Engineer: The target is a DUF930 domain-containing protein from Devosia.

Target sequence: MISAMALYAGELLRDPANAQVRQTLPLLGPEERIVQLCNIEALEQIRLSGDKGFPDSLDASAFEETQVADGKLIAPLGAYRSSRGWYYVSFECTPGPDFESVEEFKFRLGDQVPRDLWEAHELIPEDFDDD

Starting minibinder: PEDLEKELEEIEELFKDSGDDEDFLELLEEVKEFIRKVMEAAEEVEKKGGSSKARRIVRKLLKKVLLLLQTVMVRLNIRRREREEREQ

Predicted starting complex, target first:
């Protein structure tokens, strides 16, 4: 896994443009809040490290269940969506104590998920783009 | 719970059609209210020991809501970055 040298989720959530997203995280349950906070970090790390388009969705438990232990989220095998489809991703994420930032993040980007697995794992192609 | 699934589909369709930031922010207010409804349903299923079907529907709704929120945030950030680049 690659250890992230810079962390972005806290800065993104503090941006006034994202105020409504920041306000929705506390409405989630405890585990969902951690997952979403860590997914925000993962999406930004993917965007900054890859050429696979602009990632806009990540399902951390697409292939294996996530685990939260000792203040860390472990996503052994998930998937993220970009303009070319879904790709494998694995990560480990340590939220800050207030769940408004990420303090540590490690990740591994994988190959594209075979298209015949998308429906079975509820990986929805990008349907929100206007042409 | 089936009513919630249909409400989510309607919200997703509205996002496909939204063209500017003001419409998009109004949809976010609807999404927040929808999250409250889903979290109330989830809590009720946990407290009352709901059916395995009800639990499955709620779990699916939570997952879809998280994906929708990710898409919203990413699109807002893309639009903001594009505006800032043009102004420089």
């Amino acid at each position: 896994m690659i250890s992230a040298m810079a962390l972005y989720a806290g800065e993104l959530l503090r941006d006034p443009a994202n105020a409504q997203v920041r306000q929705t995280l506390p409405l989630l349950g405890p585990e969902e809040r951690i997952v979403q906070l860590c997914n925000i970090e993962a999406l930004e790390q993917i965007r900054l490290s890859g050429d696979k388009g602009f990632p806009d969705s990540l399902d951390a438990s697409a292939f294996e269940e996530t685990q939260v232990a000792d203040g860390k989220l472990i996503a052994p095998l998930g998937a993220y969506r970009s303009s070319r489809g879904w790709y494998y991703v694995s990560f480990e994420c340590t939220p800050g104590p207030d769940f408004e930032s990420v303090e540590e993040f490690k990740f591994r980007l994988g190959d594209q998920v075979p298209r015949d697995l998308w429906e079975a794992h509820e990986l929805i192609p990008e349907d929100f783009d206007d042409d | 719970p089936e009513d919630l699934e249909k409400e989510l589909e309607e919200i997703e369709e509205l996002f496909k059609d939204s063209g500017d930031d003001e419409d998009f922010l109004e949809l976010l207010e609807e999404v927040k209210e929808f999250i409250r409804k889903v979290m109330e349903a989830a809590e009720e299923v946990e407290k009352k020991g709901g059916s395995s079907k009800a639990r499955r529907i709620v779990r699916k709704l939570l997952k879809k809501v998280l994906l929708l929120l990710q898409t919203v945030m990413v699109r807002l950030n893309i639009r903001r970055r594009e505006r800032e680049e043009r102004e420089q």

Analyst: All structures and binding effects here are computational predictions, not measurements.

Engineer: The first candidate has K16->R, M39->L and R81->G. Binder K16 has no steady contact, M39 rests on target L28, and R81 forms a salt bridge with target E44. Does it hold on as well as before?

Analyst: No, predicted binding is far worse, and no reliable pose emerges. Glycine cannot form that salt bridge and tends to loosen helices, a plausible but unisolated cause.

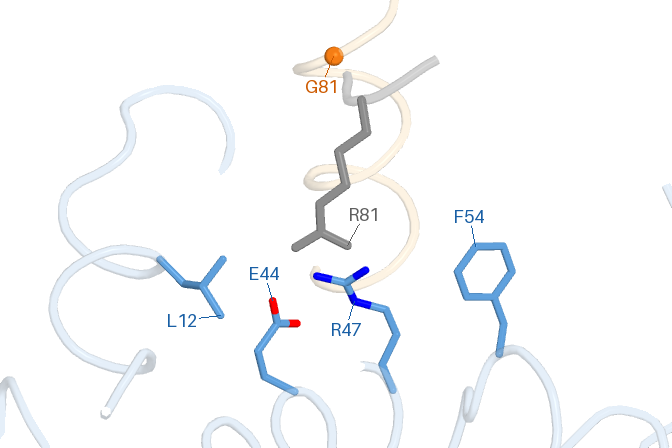
R81->G near target E44 and R47, with the old side chain gray, the new one orange and target residues blue. In every panel, a dashed line is a polar contact in that particular model; a bond that most other predictions lack is treated as absent in the text.

Engineer: Tell me whether G50->A, M73->L and R75->Y affect binding. Only M73 has steady contacts, with target L12, N18, V21 and I40.

Analyst: They seem to: predicted binding weakens greatly. Without a trustworthy pose, contacts cannot explain why.

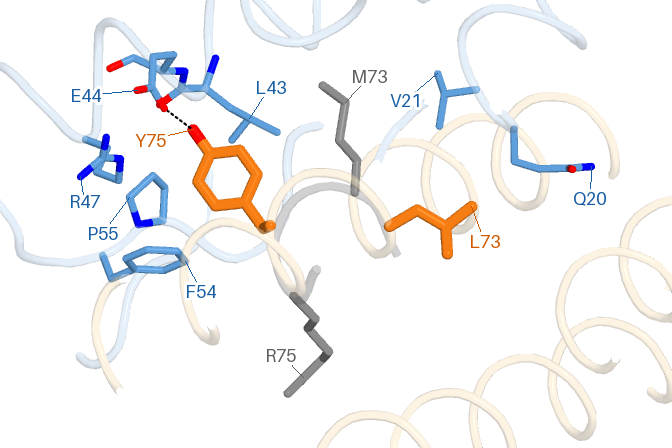
M73->L and R75->Y near target V21, L43 and F54.

Engineer: Would K32->H with M73->L improve the starting binder? K32 hydrogen-bonds to target Q23 and touches T24.

Analyst: Probably, yes. Predicted binding improves, making this the best design so far. H32 hydrogen-bonds to the backbone of target Q20 and lies against Q23, T24 and L27, while L73 keeps target N18, V21 and I40. A compact polar ring may suit this partly polar helix face, though the mutations share the credit.

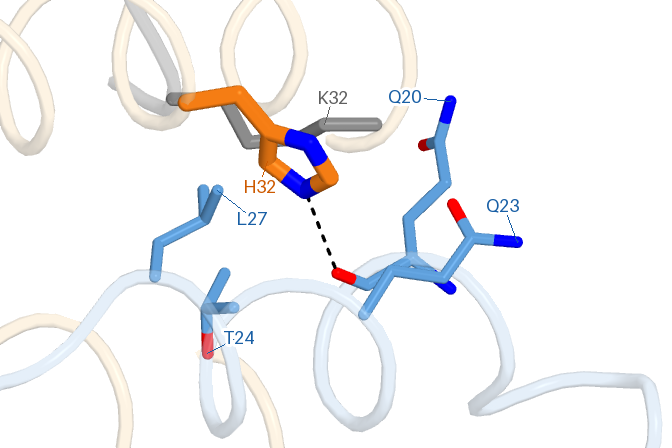
K32->H beside target Q20, Q23, T24 and L27.

Engineer: Rate L28->A with Q70->E. Binder L28 touches target Q20 and V21; Q70 hydrogen-bonds to target Q36 and the L58 backbone.

Analyst: Harmful, most likely: predicted binding falls. A28 no longer reaches target V21, and E70 loses the bond to target Q36. Reduced packing could be responsible, as could swapping a hydrogen-bond-donating amide for a charge.

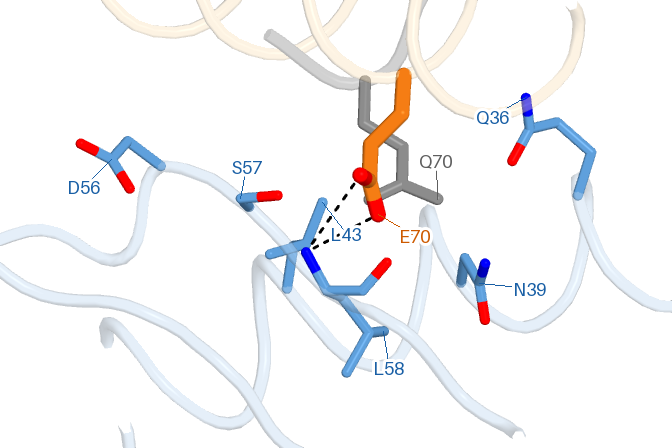
Q70->E among target Q36, L43 and L58.

Engineer: Verdict on H32->R, L66->S and L67->V? H32 lies along the target's Q20 helix, L66 against target L28 and Q36, and L67 against target S57, L58 and D59.

Analyst: Strongly detrimental, by prediction. R32 keeps only target T24 and L27, S66 trades packing for hydrogen bonds to target Q36 and N39, and V67 just grazes target S57. Lost packing probably outweighs the new bonds.

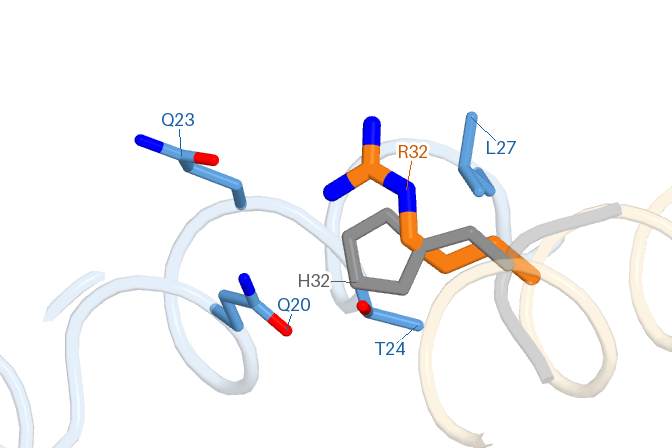
H32->R beside target Q20, T24 and L27.

Engineer: With L66->S and R81->K, does it hold on as well? Those residues normally meet target L28 and Q36, and target E44, respectively.

Analyst: No, it is predicted to hold far less well. Serine makes the same trade, and K81 loses target E44 while staying near the like-charged R47. Arginine's reach may matter, but both serine candidates fare badly, so L66->S is also suspect.

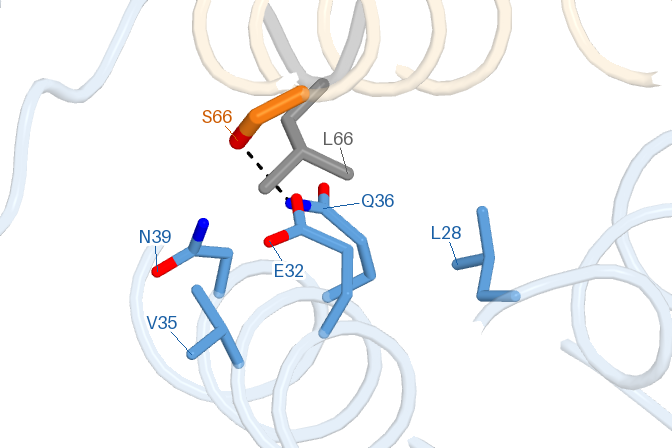
L66->S near target L28, Q36 and N39.

Engineer: Tell me whether L28->F and R36->D affect binding. Binder L28 contacts target Q20 and V21, and R36 brushes target L27.

Analyst: They don't appear to: predicted binding is similar, so neither is kept. F28 adds target T24, which binder H32 loses, and D36 has no steady partner. The larger ring seems tolerated.

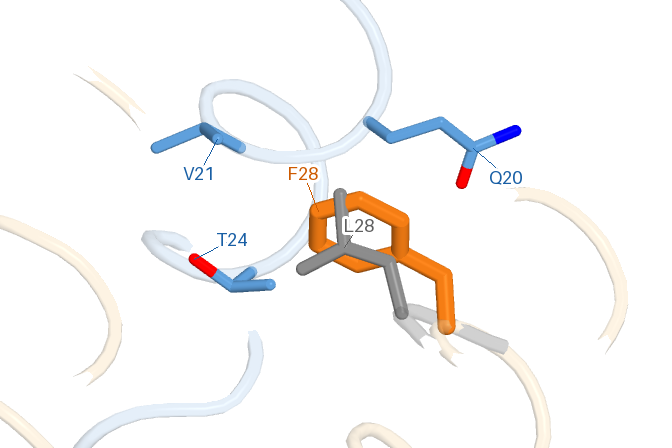
L28->F beside target Q20, V21 and T24.

Engineer: Would L73->M with V74->I help? L73 sits against target N18, V21 and I40, and V74 against target D56.

Analyst: Probably not; predicted binding looks far worse. M73 loses target N18, I74 adds target L43, and several contacts along the target's Q20 helix disappear. The helices may seat differently, though the mutations cannot be separated.

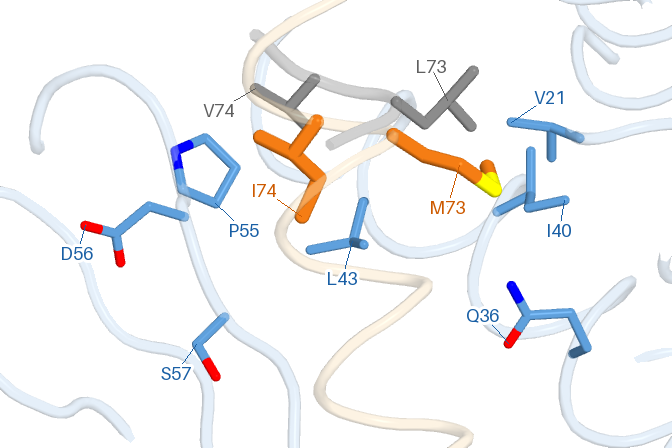
L73->M and V74->I near target V21, I40, L43 and D56.

Engineer: Rate E29->T with N77->M. E29 skims target Q20, and N77 hydrogen-bonds to target N18.

Analyst: Very harmful to predicted binding, with no dependable pose. Methionine cannot reproduce the pairing of two amides, which is a possible explanation.

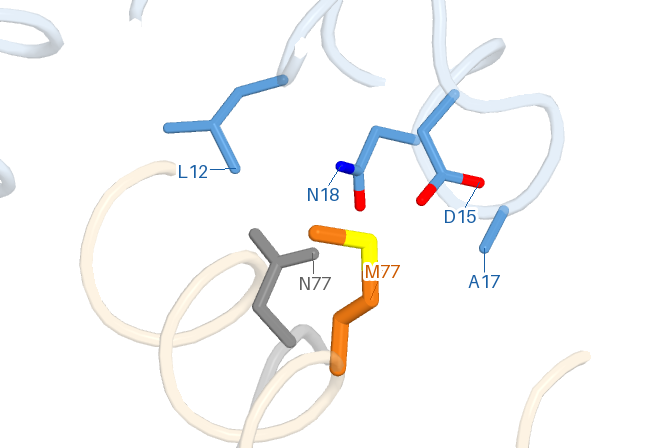
N77->M, overlaid on the earlier design's pose, near target D15, A17 and N18.

Engineer: Verdict on R75->H and I78->Q? R75 has no steady partner, and I78 leans on target F54.

Analyst: Beneficial in the prediction, so this becomes the best design so far. H75 lightly touches target F54 and D56, and Q78 keeps F54. Such small contact changes don't clearly explain the gain.

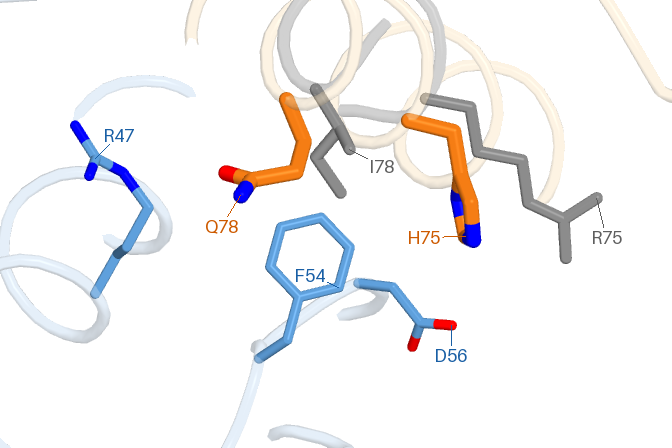
I78->Q and R75->H near target R47, F54 and D56.

Engineer: Does a candidate with M39->V, A42->R and V74->M hold on as well? M39 touches target L28, A42 nothing steadily, and V74 now target L43, F54 and D56.

Analyst: Yes, and predicted to hold even better, so all three carry forward. R42 forms a salt bridge with target E32, M74 keeps valine's partners, and V39 just reaches target L27. Binder T71 and H75 gain hydrogen bonds to target R81 and D56, respectively. The new charge pair plausibly helps, and flexible methionine may fit better.

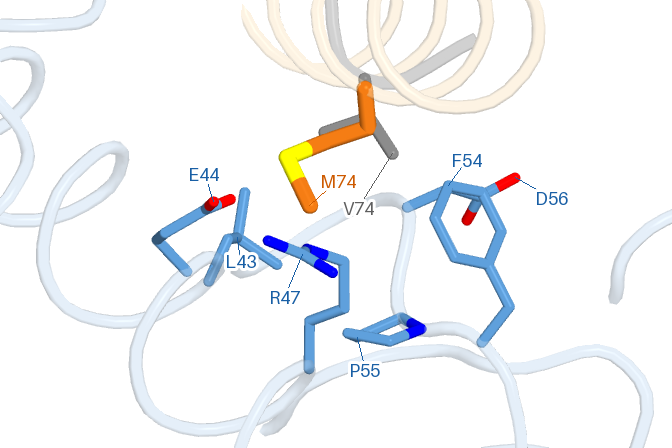
V74->M among target L43, F54 and D56.

Engineer: Tell me whether E29->Q, V39->D and M74->V affect binding. E29 and V39 graze target Q20 and L27, respectively; M74 spans target L43, F54 and D56.

Analyst: They seem to: predicted binding weakens. Q29 and D39 remain marginal, V74 loses target L43, and binder R42 loses its salt bridge. Valine may fill less space, or the nearby aspartate may divert R42.

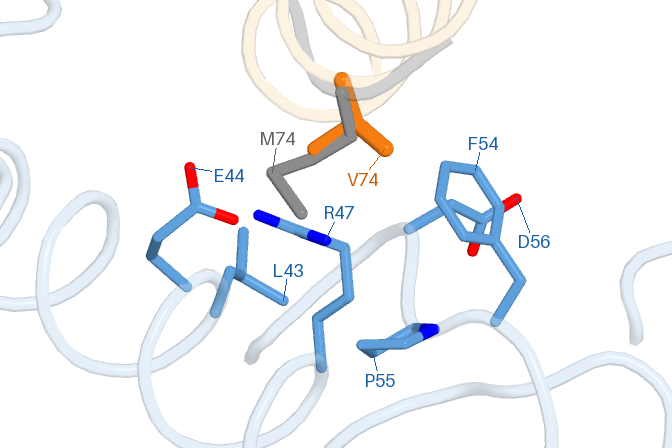
M74->V near target L43, F54 and D56.

Engineer: Would T71->A with E87->N make it better? T71 hydrogen-bonds to target S57, R81 and the D56 backbone; E87 has no steady contact.

Analyst: Probably not; predicted binding looks unchanged, and neither is kept. A71 retains the packing and backbone-to-backbone bond with target D56, and N87 stays uninvolved. Threonine's hydroxyl therefore seems dispensable.

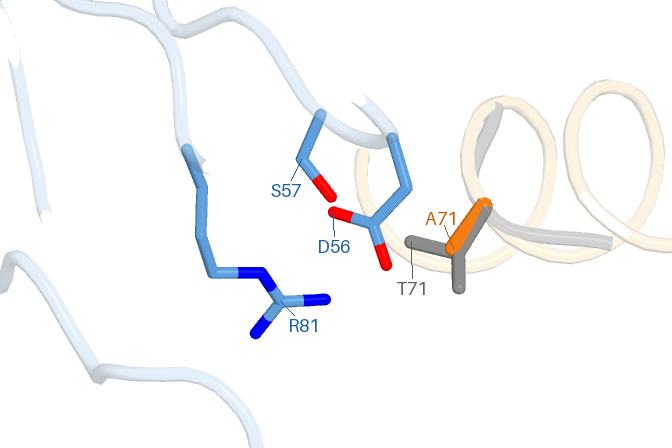
T71->A beside target D56, S57 and R81.

Engineer: Rate R36->D, K63->I and L67->M. R36 rests on target L27, K63 forms a salt bridge with target D59, and L67 lies against that same aspartate.

Analyst: Harmful, most likely, with weaker predicted binding. I63 loses the bridge, M67 only skims the target's S57–D59 strand and W86, and D36 grazes target L27. Since R36->D appeared in a neutral candidate, the losses around D59 are likelier causes.

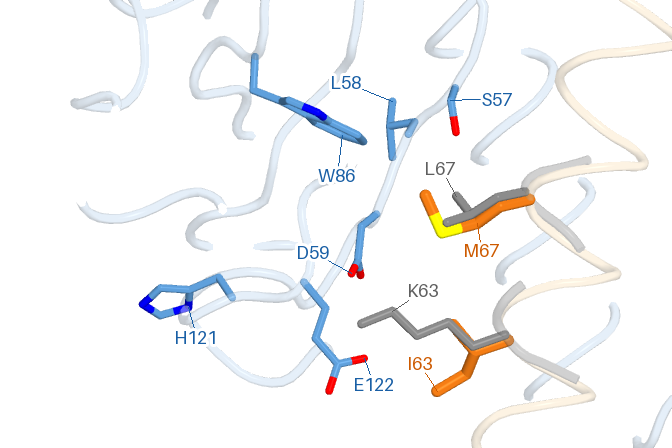
L67->M and K63->I near target S57, L58, D59 and W86.

Engineer: Verdict on T71->R and H75->V? T71 bonds to target D56, S57 and R81; H75 touches target F54 and hydrogen-bonds to D56.

Analyst: Detrimental, as modelled. R71 forms a salt bridge with target D56 but approaches the positive target R81, while V75 loses D56 and scarcely meets F54. Repulsion or the missing histidine may outweigh the bridge.

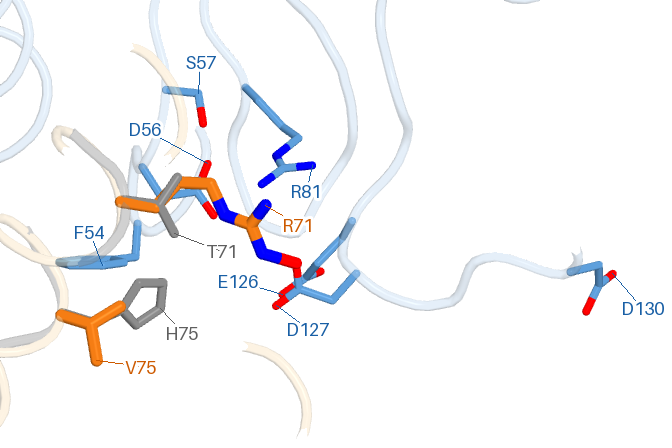
T71->R and H75->V near target F54, D56 and R81.

Engineer: With K63->F and R80->E, does it hold on as well? K63 and R80 form salt bridges with target D59 and D15, respectively.

Analyst: No, predicted binding is far worse, with no credible pose. Neither replacement can pair with an aspartate, and E80 would probably repel target D15.

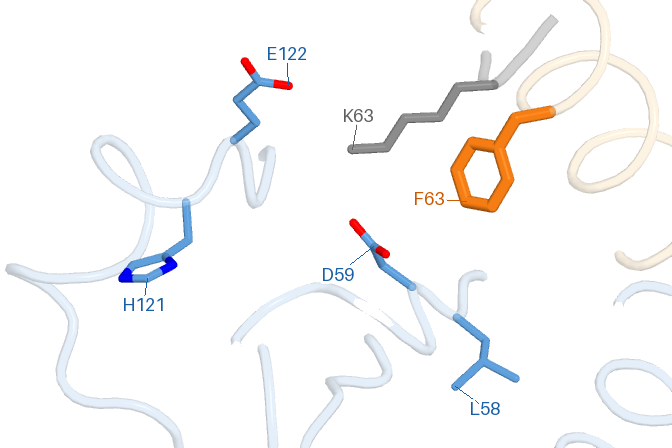
K63->F near target L58 and D59.

Engineer: Which design is best overall?

Analyst: The one with K32->H, M39->V, A42->R, M73->L, V74->M, R75->H and I78->Q. It has a confident modelled interface and is predicted to bind far better than the start.

Final sequence: PEDLEKELEEIEELFKDSGDDEDFLELLEEVHEFIRKVVEAREEVEKKGGSSKARRIVRKLLKKVLLLLQTVLMHLNQRRREREEREQ

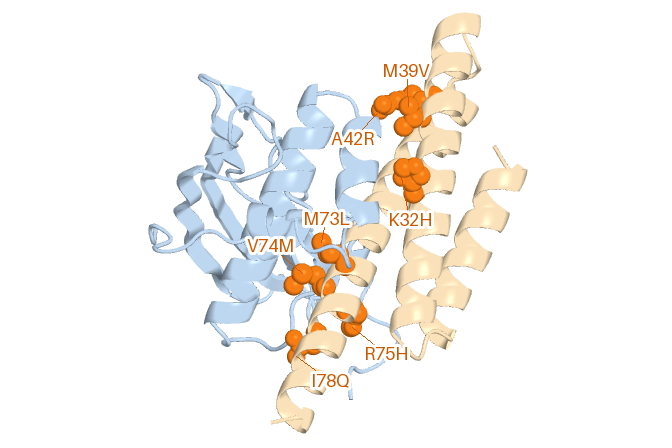
The final complex, with the target pale blue, the binder pale orange and side chains differing from the start as orange spheres.

Engineer: What does this target want from a binder?

Analyst: The predictions favor a nonpolar core, mostly on the binder's third helix: L66 against target L28, L67 along the S57–D59 strand, L73 against V21 and I40, and M74 against L43 and F54. Binder position 28 suits leucine or phenylalanine.

They also favor polar partners: binder H32 along the target's Q20 helix, Q70 at target Q36, H75 at D56 and N77 at N18. Positive side chains at binder 42, 63, 80 and 81 meet target E32, D59, D15 and E44, respectively.

They disfavor shrinking the core leucines, removing those amides or charges, and crowding target R81 with another arginine. Because the mutations came in groups, each single-position preference remains an inference.